# Side-chain choices in a minibinder for ClpS

The target was the bacterial ATP-dependent Clp protease adapter protein ClpS: MSKDIINIEREKQLDKQRQKTSPPPMYKVMLNNDDYTPMDFVVEILATFFAMDIEKANQIMLTIHYQGKAVCGIYSAEIAETKVMQVNQYARKHQHPLMCSMEPAQ

The starting binder was a 67-residue miniprotein with three helices: GPPPISEEELEEQVRKFKKEFPGISPEQLRKIFLKQAHKFAEKFGSASPDETTEETFERKRKEILKD

A model of the two together, with the target as the first chain:
């Protein structure tokens, strides 16, 4: 069997694999503005749960304040669910109404 | 001790953020950034000279998440 025939068959197999393995759905994890959660707590959340440095954390915190919400990261469903749960639990433990939510990235 | 943000960095951040958020005065932005820099340094400042910034963030995150 010639090399051209073998390469064609390999390409067909790769195409079949790509069609059967779609990329997993990704989710935006969001923080929502409220009138009560302090700015420094929002910055703490962003640094702690989303690994932001201070410049990025300040940018996202101000975006939340002026635009009502901001995307804090994009993750697979399992990771996004964990982030939402951890952030909301931490906020409630510290008696803040801050809401973390998720939505499909597409 | 030394401030957690230099005057040059502070002035640059105020200039950048005022363009993006024109509703906040430069004085207010300065107060916000100084407060956040001090709080950030308290929470996430390096405790060891042998750690990278990323390693310091990871260690501090673990400490906070244990609570």
């Amino acid at each position: 069997m010639s090399k051209d025939i073998i390469n064609i068959e390999r390409e067909k197999q790769l195409d079949k694999q790509r069609q059967k393995t779609s990329p997993p759905p990704m989710y935006k994890v969001m923080l929502n503005n409220d009138d009560y959660t302090p700015m420094d707590f929002v910055v703490e959340i962003l640094a702690t749960f989303f690994a932001m440095d201070i410049e990025k954390a300040n940018q996202i915190m101000l975006t939340i304040h002026y635009q009502g919400k901001a995307v804090c990261g994009i993750y697979s469903a399992e990771i996004a669910e964990t982030k939402v749960m951890q952030v909301n639990q931490y906020a409630r433990k510290h008696q803040h109404p801050l809401m973390c939510s998720m939505e499909p990235a597409q | 001790g030394p401030p957690p943000i230099s005057e040059e960095e502070l002035e640059e951040q105020v200039r950048k953020f005022k363009k993006e958020f024109p509703g906040i005065s430069p004085e207010q932005l300065r107060k916000i950034f100084l407060k956040q820099a001090h709080k950030f340094a308290e929470k996430f400042g390096s405790a060891s000279p042998d750690e990278t910034t990323e390693e310091t963030f990871e260690r501090k995150r673990k400490e906070i998440l244990k609570d």

The site on ClpS was mostly helical. One stretch presented acidic Asp40 and Glu44 beside Val43, Ala47 and Thr48, and another ran from Ile54 and Glu55 through Leu62 to Tyr66. Binder helix 1 faced the second stretch, helix 2 spanned both, and helix 3 reached target Thr48, Phe49 and Tyr90.

All structures were computed models, and the binding outcomes were predicted from them rather than measured. Each design was made from, and compared with, the best one so far, called the reference.

## The center of the interface

The first design carried Phe40Tyr in binder helix 2, where phenylalanine had rested against target Val43, Ala47 and Ile54. The replacement was predicted to impair binding. The modeled complex was too uncertain for contacts to be assigned, but the added hydroxyl probably suited this nonpolar patch poorly.

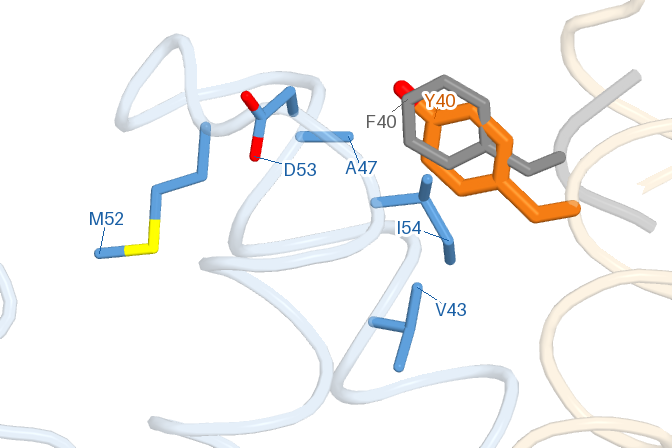
Phe40Tyr is shown near target Val43, Ala47 and Ile54, with the old side chain gray, the new one orange and target residues blue. Dashes in these pictures mark polar contacts in a single prediction; the text goes by what most predictions agree on, which may be fewer bonds.

Phe40Met put a flexible chain in place of the same ring. This was predicted to impair binding severely, and no reliable docking emerged. Because methionine is also nonpolar, the result suggested that shape mattered here as well as hydrophobicity.

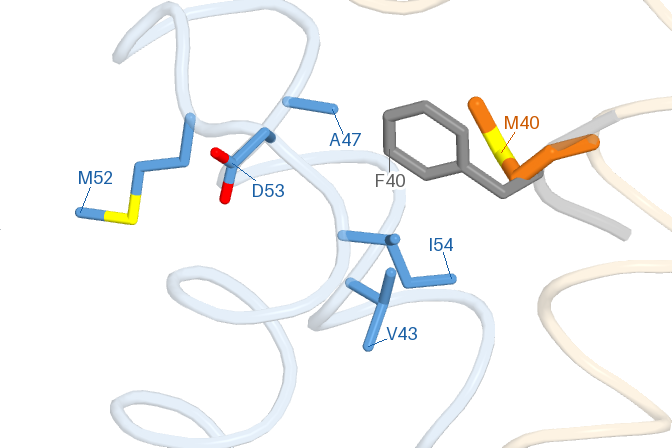
Phe40Met is laid onto the earlier pose beside target Val43, Ala47 and Ile54.

## Around target Ala47 and Asp40

The next design combined Gly23Asp, at a binder loop position with no lasting target contact, and Phe57Ser in helix 3, where the ring had lain against target Asp53. The pair was predicted to improve binding greatly, and this design became the reference.

Asp23 also made no lasting contact, whereas Ser57 hydrogen-bonded to the backbone of target Ala47 and Thr48 and touched Ala51. Binder Gln13 now met target Glu55, and binder Thr53 met target Met52 and Asp53. A small hydroxyl-bearing residue may have fitted this surface better than a bulky ring, although neither replacement was tested alone.

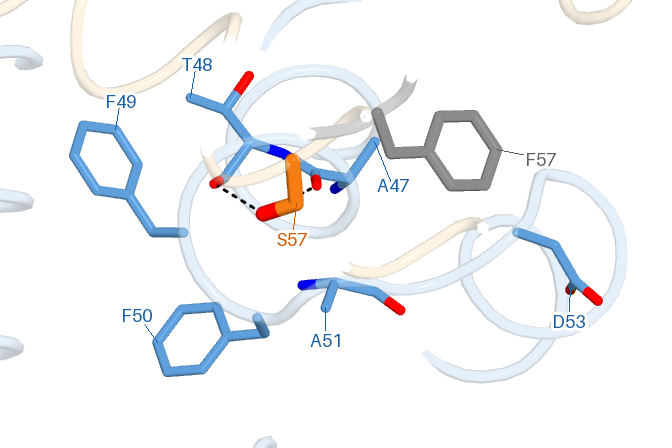
Phe57Ser is shown with target Ala47, Thr48, Ala51 and Asp53.

Lys35Arg changed a helix 2 residue that had lacked a steady partner on the target. It was predicted to improve binding and was carried forward. Arg35 formed a salt bridge with target Asp40, and neighboring binder Gln36 gained a hydrogen bond to the same aspartate. Arginine's longer reach and broad charged group probably engaged the carboxylate more readily than lysine could.

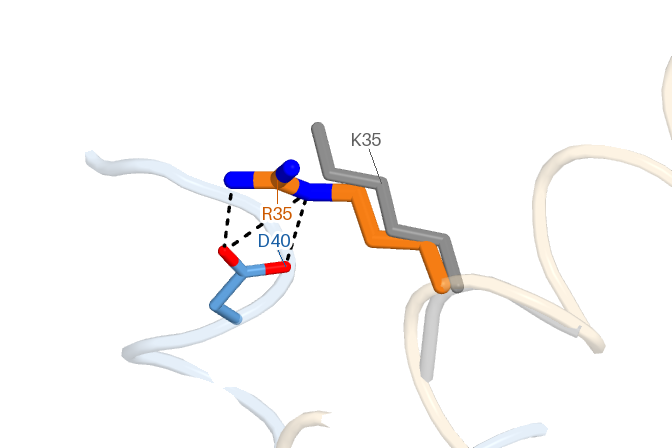
Lys35Arg is shown beside target Asp40.

## Helix 1 opposite target Glu55

Binder Gln13 lay against target Glu55 in the reference. Its replacement, Gln13Met, was predicted to impair binding. Methionine only grazed target Glu55 and Asn58, and binder Ser57 lost its hydrogen bond to target Thr48. Glutamine's polar amide was probably a better neighbor for the glutamate.

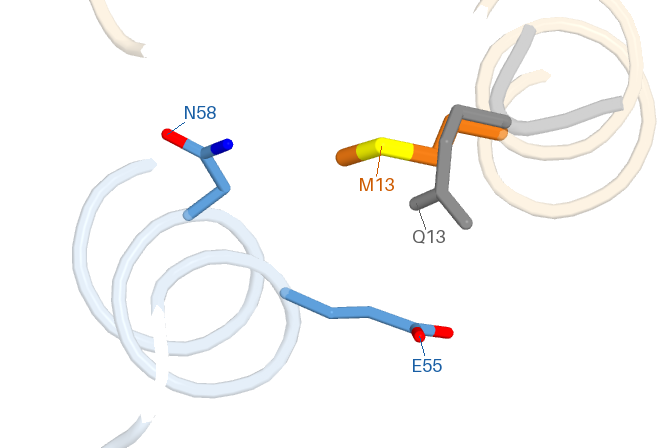
Gln13Met is shown with target Glu55 and Asn58.

Gln13Tyr offered target Glu55 an aromatic ring instead of the amide. The models predicted impaired binding. Tyrosine kept the contact with Glu55, so merely touching that residue seemed insufficient; the size and chemistry of the side chain probably counted too.

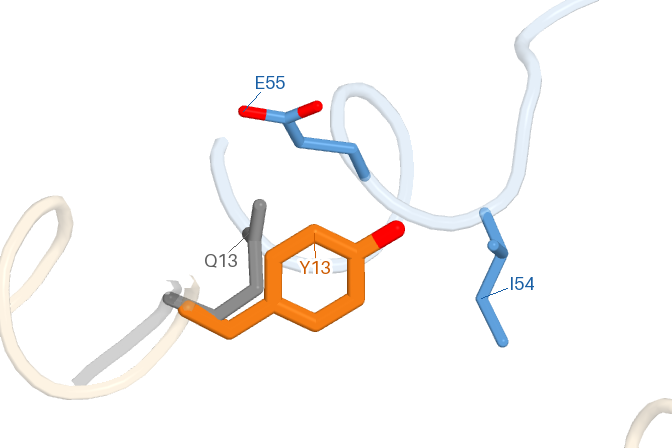
Gln13Tyr appears beside target Ile54 and Glu55.

## Polar contacts and their neighbors

Gln36Leu and Leu65Thr were introduced together. In helix 2, Gln36 had hydrogen-bonded to target Asp40 and touched Val43 and Asn58, while Leu65 in helix 3 had contacted target Gln86. The combination was predicted to impair binding sharply, and the binder could not be placed with confidence. Leucine's side chain cannot supply the hydrogen bond to Asp40, a plausible cost, but its effect could not be separated from that of Leu65Thr.

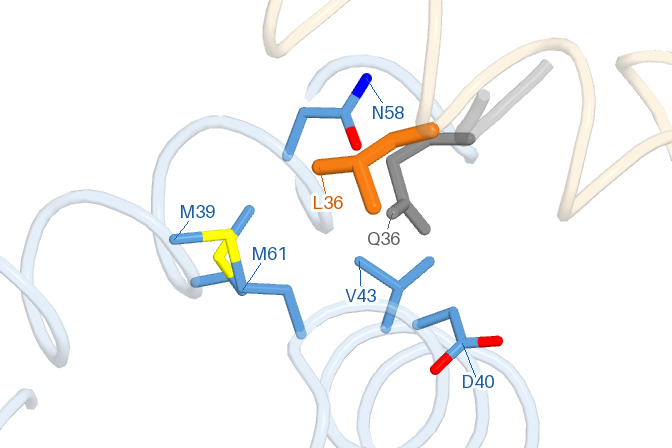
Gln36Leu is shown among target Asp40, Val43 and Asn58.

Glu20His altered a helix 1 residue that had lain against target Gln59 and hydrogen-bonded to it. A large impairment of binding was predicted. Histidine scarcely reached Gln59, while binder Phe17 lost contact with target Asn58 and binder Phe21 with target Leu62. The ring probably could not reproduce glutamate's bonding geometry, and the nearby packing may have shifted as a result.

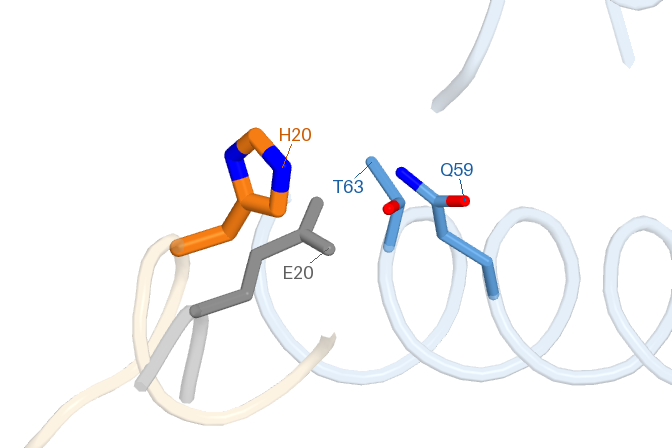
Glu20His is shown with target Gln59 and Thr63.

Gln13Arg placed a positive charge where glutamine had touched target Glu55. It was predicted to impair binding strongly. Arginine merely brushed target Ile54 and Glu55 and formed no salt bridge. Taken with methionine and tyrosine, it suggested that this position suited a neutral polar residue of moderate size.

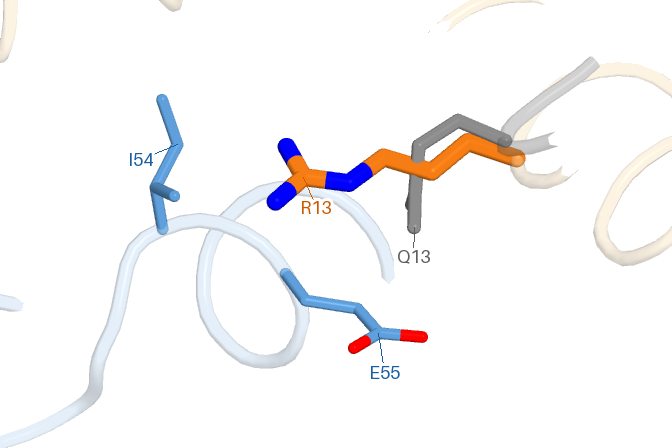
Gln13Arg appears near target Ile54 and Glu55.

Another design paired Glu20Gln with Phe21Thr. Binder Glu20 had bonded to target Gln59, and Phe21, in the adjoining loop, had covered target Leu62 and Thr63. Together the replacements were predicted to impair binding greatly, and they yielded no dependable model of the complex. Loss of the charged hydrogen-bond acceptor, the large nonpolar surface or both could have been responsible.

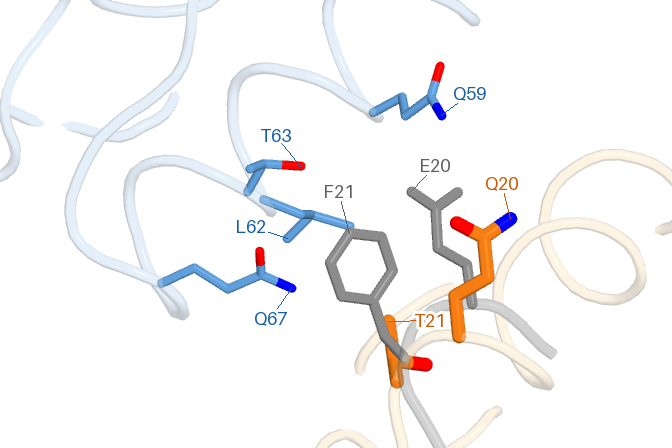
Glu20Gln and Phe21Thr are laid onto the earlier pose near target Gln59, Leu62 and Thr63.

## The central patch and helix 3

Phe40Leu substituted a branched side chain for the binder ring that now touched target Ala47, Asp53 and Ile54. Binding was predicted to be severely impaired, and the binder's placement was uncertain. Since tyrosine, methionine and leucine all fell short, the patch appeared to favor a flat, wholly nonpolar ring.

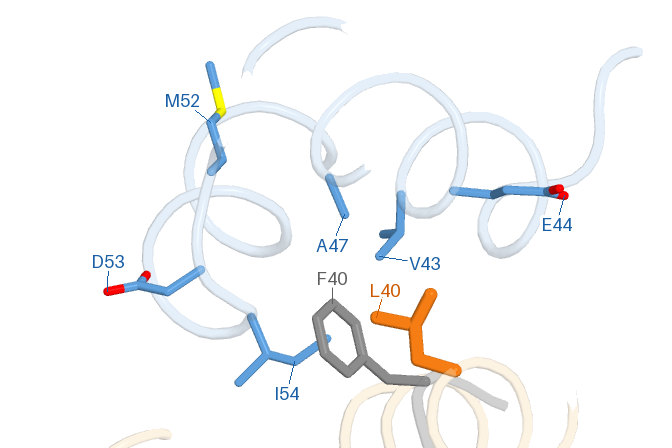
Phe40Leu is shown with target Val43, Ala47, Asp53 and Ile54.

Ser57Glu and Ile64Glu added two acidic residues to helix 3. Ser57 had bonded to the backbone of target Ala47 and Thr48, and Ile64 had leaned on target Tyr90. This design was predicted to impair binding. Neither glutamate held a steady target contact. A carboxylate cannot donate hydrogen bonds as serine does or mimic isoleucine's nonpolar surface, so either change may have contributed.

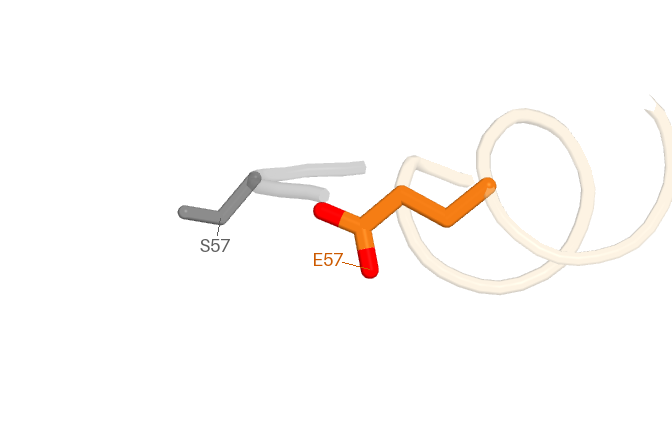
Ser57Glu is shown with the old binder laid onto the new pose.

## Around target Asn58, Leu62 and Glu44

In helix 2 of the reference, Phe33 touched target Asn58. Phe33Leu was predicted to improve binding, and the design became the new reference. Leucine kept that contact, while binder Ile32, Ile64 and Leu65 gained contacts with target Leu62, Thr48 and Phe49, respectively. Some others disappeared, including the hydrogen bond from binder Ser57 to target Ala47. The smaller side chain may have let the helices settle more favorably, although its own contacts did not explain the gain.

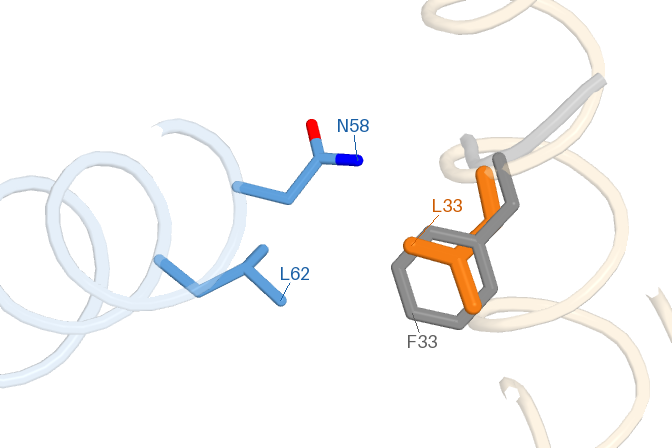
Phe33Leu is shown beside target Asn58 and Leu62.

Phe17Leu made the same exchange in helix 1, where the ring had spanned target Glu55, Asn58, Gln59 and Leu62. It was predicted to leave binding essentially unchanged and was not retained. Leucine touched only Gln59 and Leu62, which suggested that this part of the packing was sufficient.

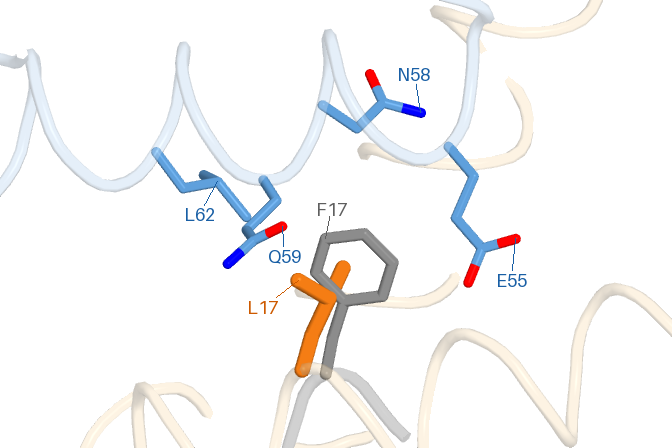
Phe17Leu appears with target Glu55, Asn58, Gln59 and Leu62.

Lys39Tyr replaced a helix 2 lysine that had rested on target Asp40. The change was predicted to impair binding. Tyrosine preserved the contact and added a hydrogen bond to target Glu44, so the contacts alone did not account for the outcome. Removing a positive charge near two acidic residues may have cost more than the new bond returned.

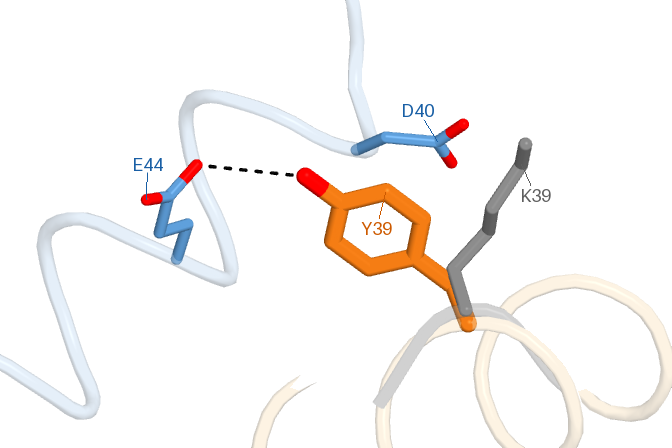
Lys39Tyr is shown with target Asp40 and Glu44.

Leu29Phe enlarged a helix 2 residue that had made only glancing contact with target Leu62. It was predicted to impair binding greatly. The ring did settle against Leu62, but binder Phe17 lost its packing with target Glu55, binder Glu20 its packing with target Gln59, and binder Gln36 its hydrogen bond to target Asp40. The extra bulk probably displaced more useful interactions.

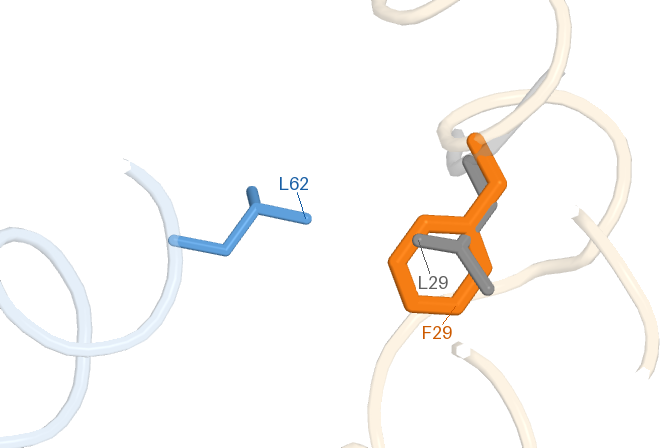
Leu29Phe is shown beside target Leu62.

## The interface as a whole

The best design carried Gly23Asp, Phe33Leu, Lys35Arg and Phe57Ser, and was predicted to bind far better than the starting binder.

Its sequence was: GPPPISEEELEEQVRKFKKEFPDISPEQLRKILLRQAHKFAEKFGSASPDETTEETSERKRKEILKD

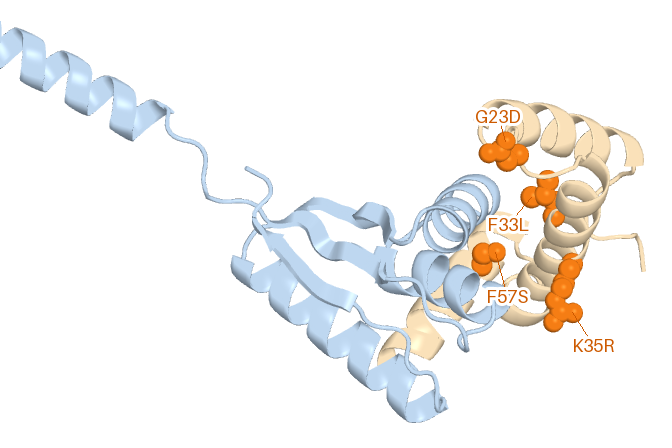
The final complex is shown with the target pale blue, the binder pale orange and the side chains that differ from the start as orange spheres.

The predictions favored a binder with closely fitted nonpolar packing: Phe40 on target Ala47 and Ile54, and Phe17, Phe21 and Ile32 around target Leu62. Leucine served about as well as phenylalanine at binder position 17 and better at 33.

Around that packing, they favored positive binder residues facing the acidic stretch, with Arg35 and Lys39 at target Asp40 and Lys43, which was never varied, at target Glu44. The preferred polar contacts joined binder Gln13, Glu20 and Gln36 to target Glu55, Gln59 and Asp40, respectively. In helix 3, a small Ser57 and a nonpolar Ile64 accompanied better predicted binding. Evidence for binder positions 21, 36, 57 and 64 came only from paired replacements, however, and in the final model binder Arg61, rather than Ser57, bonded to the backbone of target Ala47.

The predictions disfavored exchanging binder Phe40, Gln13 or Glu20 for any of the alternatives tried, enlarging Leu29, trading the charge of Lys39 for a ring, and placing glutamates at both 57 and 64.